Designing a minibinder against a DsbA family protein

The target is a DsbA family protein: MSDLPSVRTPVLDVWCELQCPDCATALDDVRALRARYGDRLEVRLRHFPVEKHKHAFAAAQAAEEAVEQGRGWDYIEAVLGRVAELDRKGEPFLVEVAAELGLDAEEFDTALIDGRHILIVDADQAEGKAIGVTGTPTYVIGGEHLDGGKSQEGLRARIEEIADRLLAGAE

The starting binder: VRIEELLRLAASSPNGAYYIQKVLVAFPEEADEEDREIVRELVDEYAPDDPWLRRVADHFLERAAQ

Predicted structure:
């Protein structure tokens, strides 16, 4: 219990969508950042589905359901590793992945039908546009936007610099 | 009020199925039978072979007016 009520955990927002191959490449950086910082850095998925990707909006709803069931990043990683299958199979593939991960596949399938996550997906996309996100992946931390869509040498190191500064300032 | 126009605009989108889903989520549970028939007809016209979208439509058309 090292967490004090007045200490705010820095947040890394990862603006992403599940038919984006560049988001798949970014997962190594996300995984490394989560391992390095643990609970000292909150890494959040922010939905930014791209209009031209036929299944991106359904996949965003699926990712949110996986978060609700406690396996969001595992689900995101599994889908991004198999983007070609999502392209071919569509929404049934999203339920298949949930079942493979041991999630409640019936509830998952219902969540893709009843639209329960549409509001948060749309709100994320609208917020991303309002703050100037134009592509995926985009990292936002400490008010700084970092474009990860064209892999840049030193991107993870820059995120670490900002995270370390925020953690030092919170003391 | 203008469900048919909303559905036709949604169907013309590159992500038409998602936008149709959004229109249907906002579809009132107390909608009359005329509006329900419009929804059925437009979904059948737009995606006669889309089982997911048909399940979405069935969900919203079946949940009201019991």

Every structure here is computed, and every verdict on binding is drawn from those models rather than from measurement.

What does V23I+P28A+L53I+F60H do to the starting binder? Its Phe60, in helix 4, rests against the target's Asp114, while Val23 and Pro28 in helix 2 and Leu53 in helix 4 make no lasting contact.

Prediction: The variant ranks about level, so the starting design remains the incumbent, the best so far. His60 still meets Asp114 and adds a hydrogen bond to the backbone of the target's Ile113, with no evident net benefit.

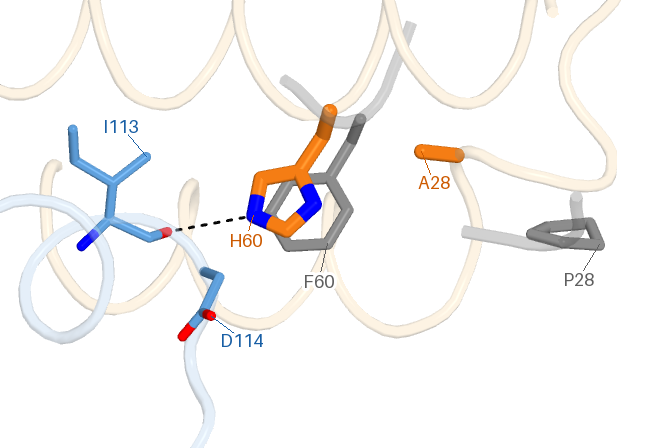
F60H and P28A, with old side chains in gray, new ones in orange, and the target's Ile113 and Asp114 in blue. In every panel, a dashed line is a polar contact in that particular model; the text counts only contacts that most of the models share.

How does Y19E+Q21H+W52F fare? In helix 2, Tyr19 hydrogen-bonds to the target's Glu51, and Gln21 lies against target Ile118 while bonding to Gln61 and the backbone of Leu112 and Ile113. Trp52, in helix 4, touches the target's Glu91 and Ile113.

Prediction: It is a better predicted binder, and all three substitutions carry forward. Glu19 leaves the interface, His21 keeps the Ile113 bond and Ile118 contact, and Phe52 adds the target's Leu112 to its partners. The gain comes despite lost hydrogen bonds, suggesting that fit matters more than their number.

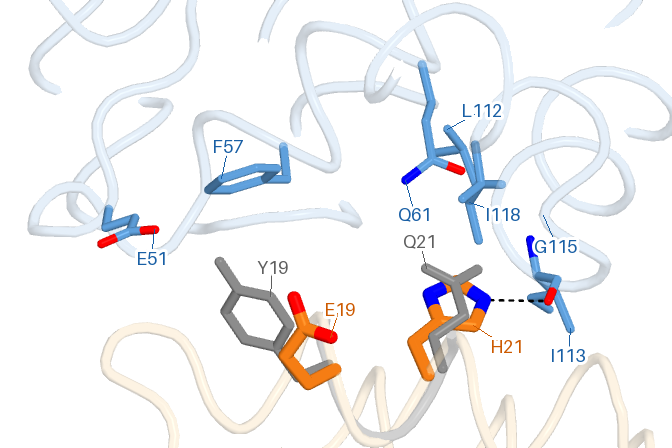
Q21H and Y19E, with target residues including Glu51, Gln61, Ile113 and Ile118.

What about N15F+E19Y+H21Q+E29G? The binder's loop residue Asn15 leans on target Phe57, and His21 meets target Ile113 and Ile118. Glu19 and Glu29, in helix 2, have no regular partner.

Prediction: This ranks far lower. Phe15 touches the target's Glu51 and Phe57, and Gln21 trades the Ile113 bond for bonds to Gln61 and the Leu112 backbone. Losing the histidine or crowding the loop could be responsible.

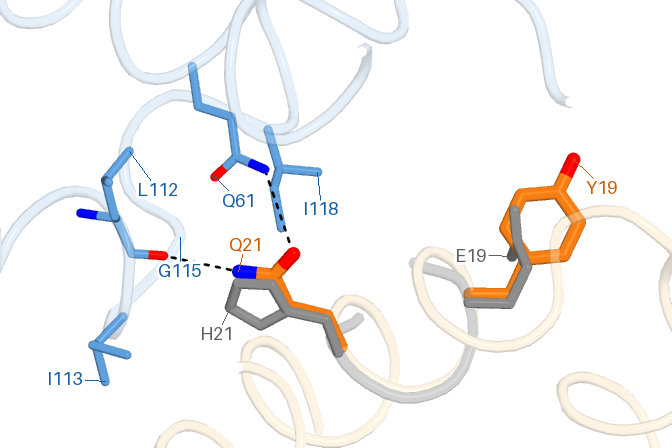
H21Q and E19Y, with the target's Gln61, Leu112, Ile113 and Ile118.

Where does G16A+Y18H+E33A+I38R land? Tyr18, in helix 2, sits against the target's Phe57, Ile118 and Asp122 and hydrogen-bonds to the last. The binder's Gly16 in helix 2 and Glu33 and Ile38 in helix 3 lack stable contacts.

Prediction: It ranks higher and becomes the incumbent. His18 keeps Phe57, Ile118 and the Asp122 bond with a smaller ring. The binder's His21 gains a bond to the target's Leu112 backbone, and Val25 and His59 reach target Asp114. Alanine may also steady the helix better than glycine, though no single substitution can claim the credit.

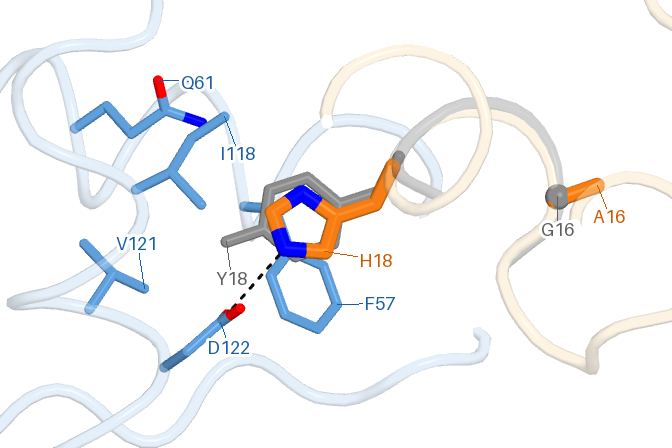
Y18H and G16A, with the target's Phe57, Ile118 and Asp122.

What happens with N15R+H21F+K22R+V56I? Asn15 now touches target Glu51 and Phe57, and His21 bonds to the target's backbone. Lys22, in helix 2, lies along target Ile118 and forms a salt bridge with Asp122, while Val56, in helix 4, meets target Ile113.

Prediction: The result is a much poorer predicted binder that cannot be placed reliably on the target. Phenylalanine cannot make histidine's hydrogen bonds, which is one possible cause.

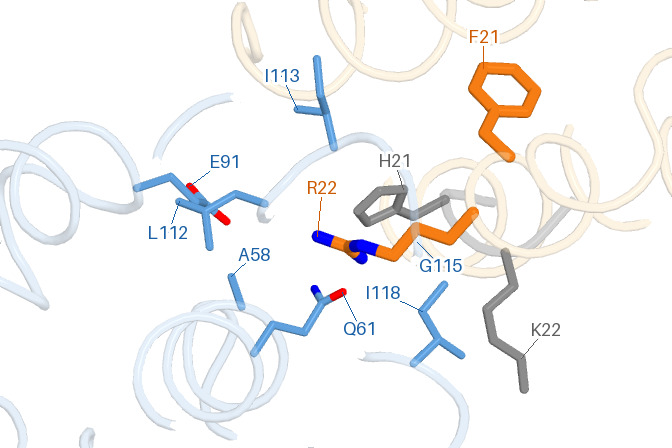
K22R and H21F, with target residues including Leu112, Ile113 and Ile118.

And H18F+F52V+R55V+V56M? His18 bonds to target Asp122. In helix 4, Phe52, Arg55 and Val56 gather around the target's Ile113, and Arg55 forms a salt bridge with target Asp109.

Prediction: It ranks far below the incumbent, and no dependable bound arrangement emerges. Giving up a hydrogen-bonding group, a positive charge and the ring at position 52 probably undermines both contact helices.

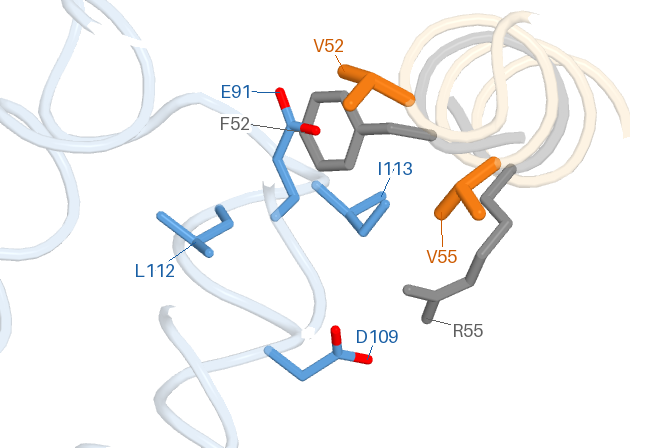
F52V and R55V overlaid on the earlier design's pose, with the target's Glu91, Asp109, Leu112 and Ile113.

What does H21Q do alone? His21 rests on the target's Ile118 and bonds to the backbone of Leu112 and Ile113.

Prediction: The variant is a poorer predicted binder. Gln21 keeps Ile118 and the Leu112 bond but exchanges the Ile113 bond for one to target Gln61. A rigid ring may suit this stretch of backbone better than a flexible amide.

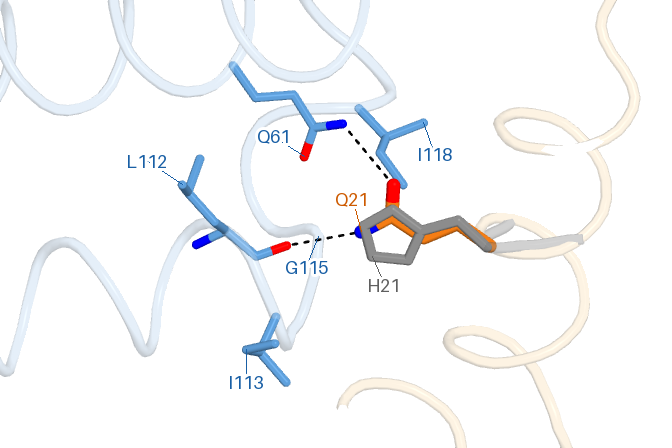
H21Q beside the target's Gln61, Leu112, Ile113 and Ile118.

How about F52L? Phe52 nestles against the target's Glu91, Leu112 and Ile113.

Prediction: This substitution alone ranks far lower. Leu52 retains Glu91 and Leu112 but misses Ile113, and the binder's His59 loses target Asp114. Leucine is hydrophobic too, so the site seems to need the reach and flat face of a ring.

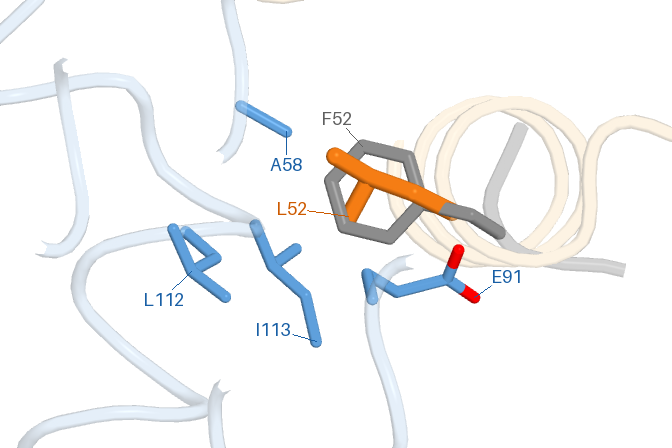
F52L beside the target's Glu91, Leu112 and Ile113.

What comes of H18F+H21Q+F52W? His18 bonds to target Asp122, while His21 and Phe52 both engage the target's Leu112 and Ile113.

Prediction: A far poorer predicted binder results. Phe18 keeps its packing but cannot bond to Asp122. Gln21 holds both backbone bonds and adds target Gln61, and Trp52 bonds to the Leu112 backbone but leaves Ile113. The added bonds apparently cannot make up for the losses.

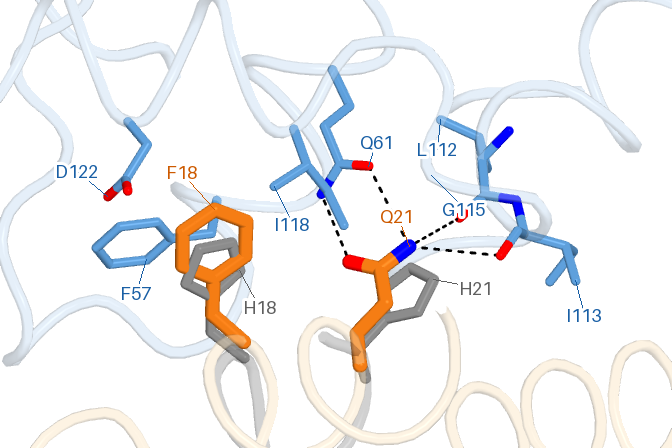
H21Q and H18F, with target residues including Phe57, Gln61, Ile118 and Asp122.

What is the effect of H18D? His18 lies against the target's Phe57 and Ile118 as it bonds to Asp122.

Prediction: It ranks lower. Asp18 keeps only Phe57, and the binder's Asn15 loses its contacts. A short, negative side chain probably covers the hydrophobic surface poorly and is unwelcome near Asp122.

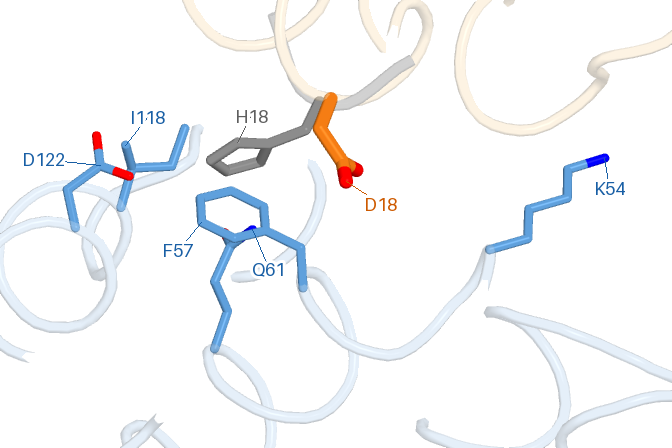
H18D with the target's Phe57, Ile118 and Asp122.

How does N15Y+H21Y+D50Q+R55D compare? Asn15 touches target Glu51 and Phe57, His21 holds the target's backbone, the loop residue Asp50 grazes target Lys54, and Arg55 pairs with target Asp109.

Prediction: The variant ranks much lower and sits differently on the target. Tyr15 moves to the target's Leu112 and Ile113, and Tyr21 to its Phe57, Ile118 and Asp122. The reversed charge at 55 and the bulkier rings may disfavor the original arrangement.

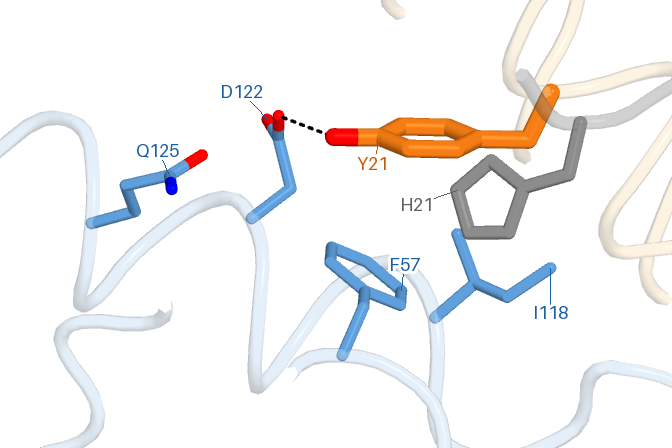
H21Y, with the old binder overlaid on the new pose, near the target's Phe57, Ile118 and Asp122.

What if the only substitution is R55Q? Arg55 lies against the target's Ile113 and pairs with Asp109.

Prediction: This is a poorer predicted binder. Gln55 still touches Ile113, but a neutral amide cannot form the salt bridge, which likely explains the drop.

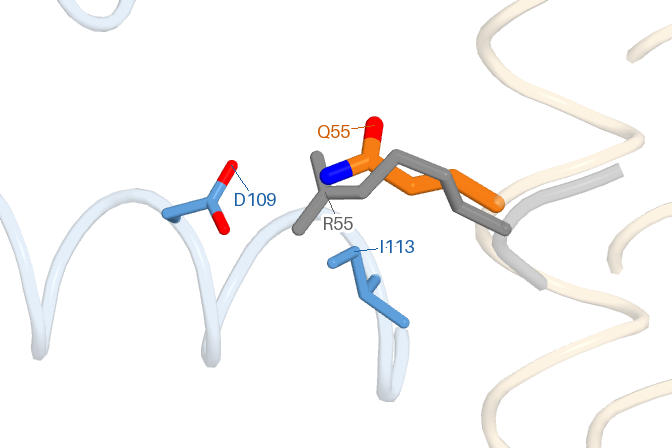
R55Q with the target's Asp109 and Ile113.

Where does N15A+H18Y+R54Q+F60H rank? Asn15 and His18 share the target's Phe57, and His18 also meets Ile118 and Asp122. In the incumbent, Arg54 and Phe60 of helix 4 have no persistent contact.

Prediction: It ranks lower. Ala15 keeps the loop's contacts, and Tyr18 and His60 add hydrogen bonds to the target's backbone, while the binder's Val25 and His59 leave target Asp114. These mixed changes offer no clear explanation.

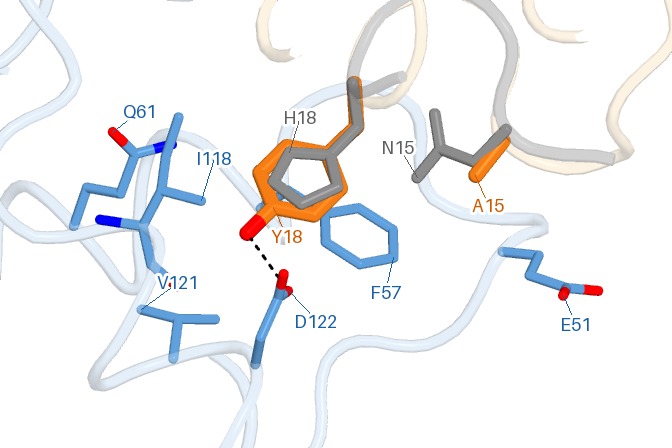
H18Y and N15A, with the target's Glu51, Phe57, Ile118 and Asp122.

What follows from H18W+K22I+R55W+V56L? His18 and Lys22 engage the target's Ile118 and Asp122, Arg55 pairs with target Asp109, and Val56 touches target Ile113.

Prediction: The variant is a far poorer predicted binder, with no trustworthy placement. Neither Ile22 nor Trp55 can form a salt bridge, and the added bulk may fit badly.

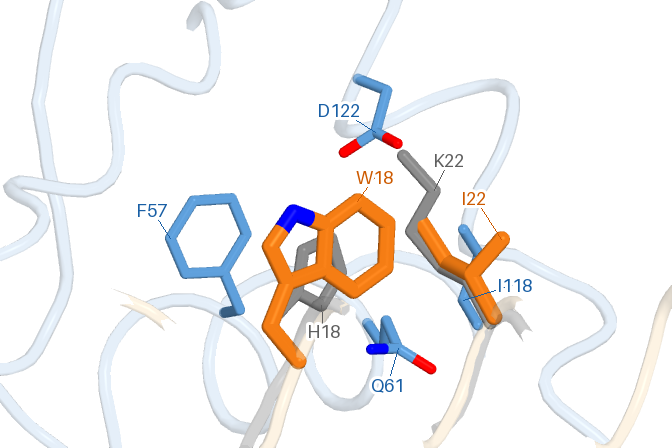
H18W and K22I overlaid on the earlier design's pose, with the target's Phe57, Ile118 and Asp122.

And P14K+N15F+F52R+R55F? In the binder's loop, Pro14 brushes target Glu51, and Asn15 touches both Glu51 and Phe57. Phe52 covers the target's Glu91, Leu112 and Ile113, and Arg55 pairs with its Asp109.

Prediction: This one ranks far lower. Lys14 and Phe15 both meet Glu51. Arg52 forms salt bridges with Glu91 and Asp109 but abandons Leu112 and Ile113, while Phe55 touches only Ile113. Charge pairing seems a poor replacement for hydrophobic packing at 52, although the other substitutions may contribute.

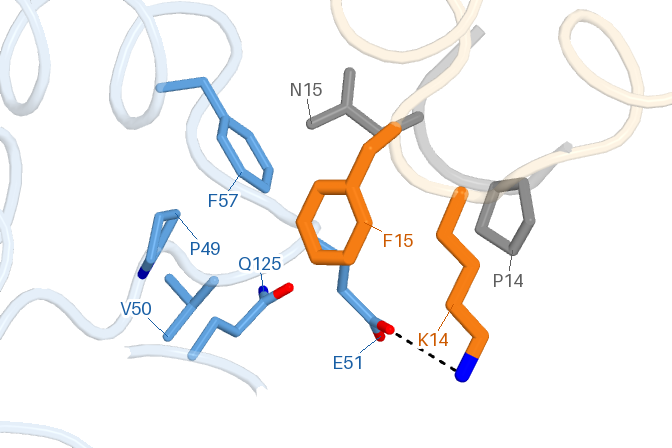
N15F and P14K, with the target's Val50, Glu51 and Phe57.

How does F52W do by itself? Phe52 spans the target's Glu91, Leu112 and Ile113.

Prediction: Tryptophan makes a poorer predicted binder. Trp52 keeps Glu91 and Leu112 but loses Ile113, and the binder's His21 drops its Leu112 bond. The larger ring may nudge the surrounding interface out of its best fit.

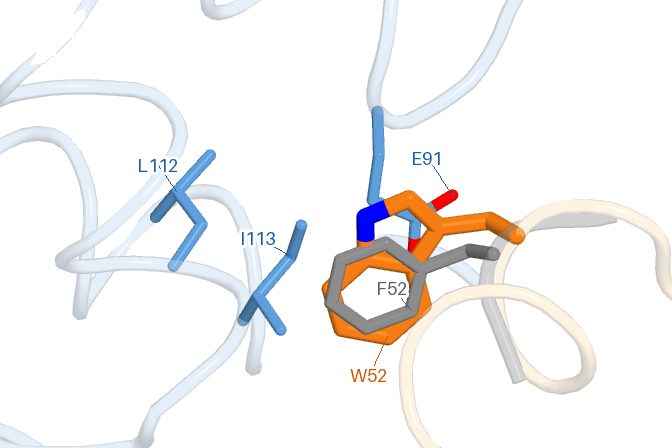
F52W beside the target's Glu91, Leu112 and Ile113.

What does H59R bring? His59, in helix 4, rests against the target's Ile113 and Asp114.

Prediction: It ranks higher and takes over as the incumbent. Arg59 stays on Ile113 and forms a salt bridge with Asp114. Arginine is longer than histidine and reliably positive, which probably makes it the better partner for this acid.

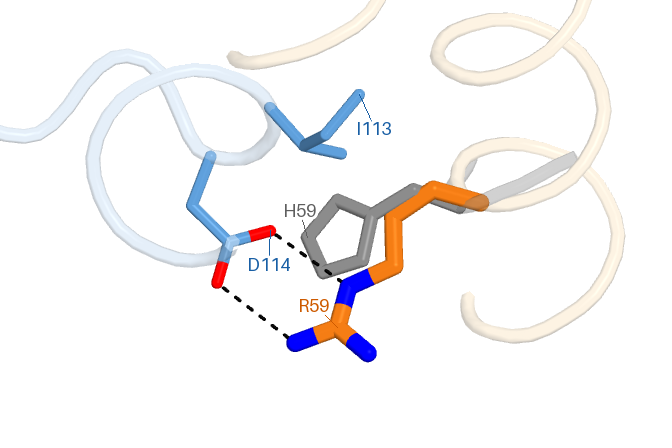
H59R with the target's Ile113 and Asp114.

The best design overall carries G16A+Y18H+Y19E+Q21H+E33A+I38R+W52F+H59R. It is a far better predicted binder than the start, with a confidently modelled interface.

Its sequence: VRIEELLRLAASSPNAAHEIHKVLVAFPEEADAEDRERVRELVDEYAPDDPFLRRVADRFLERAAQ

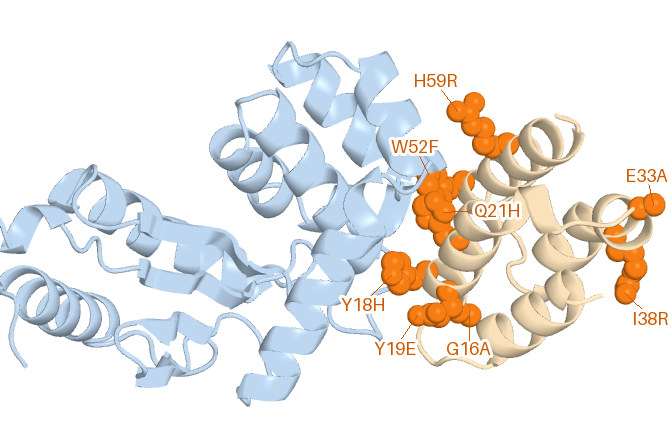
The final complex, with the target in pale blue, the binder in pale orange, and side chains that differ from the start as orange spheres.

The predictions favor a binder that covers the target's hydrophobic Phe57, Leu112, Ile113 and Ile118 and meets nearby acids with positive side chains. On binder helix 2, that means histidine at 18 to combine packing with a bond to target Asp122, and histidine at 21 to hold the target's backbone. Lys22 also pairs with Asp122, though it is never changed alone. On helix 4, the models prefer phenylalanine at 52 to either leucine or tryptophan, and arginines at 55 and 59 to lie against target Ile113 while pairing with Asp109 and Asp114. The binder's Val56 adds to that packing.

They disfavor an acid at 18, glutamine at 21 and loss of the positive charge at 55. Bulky residues at 15 and replacements for Val56 appear only in much lower-ranked combinations, so they warrant caution without being individually to blame. Extra hydrogen bonds are no reliable route to better predicted binding, especially when they come at the expense of existing packing.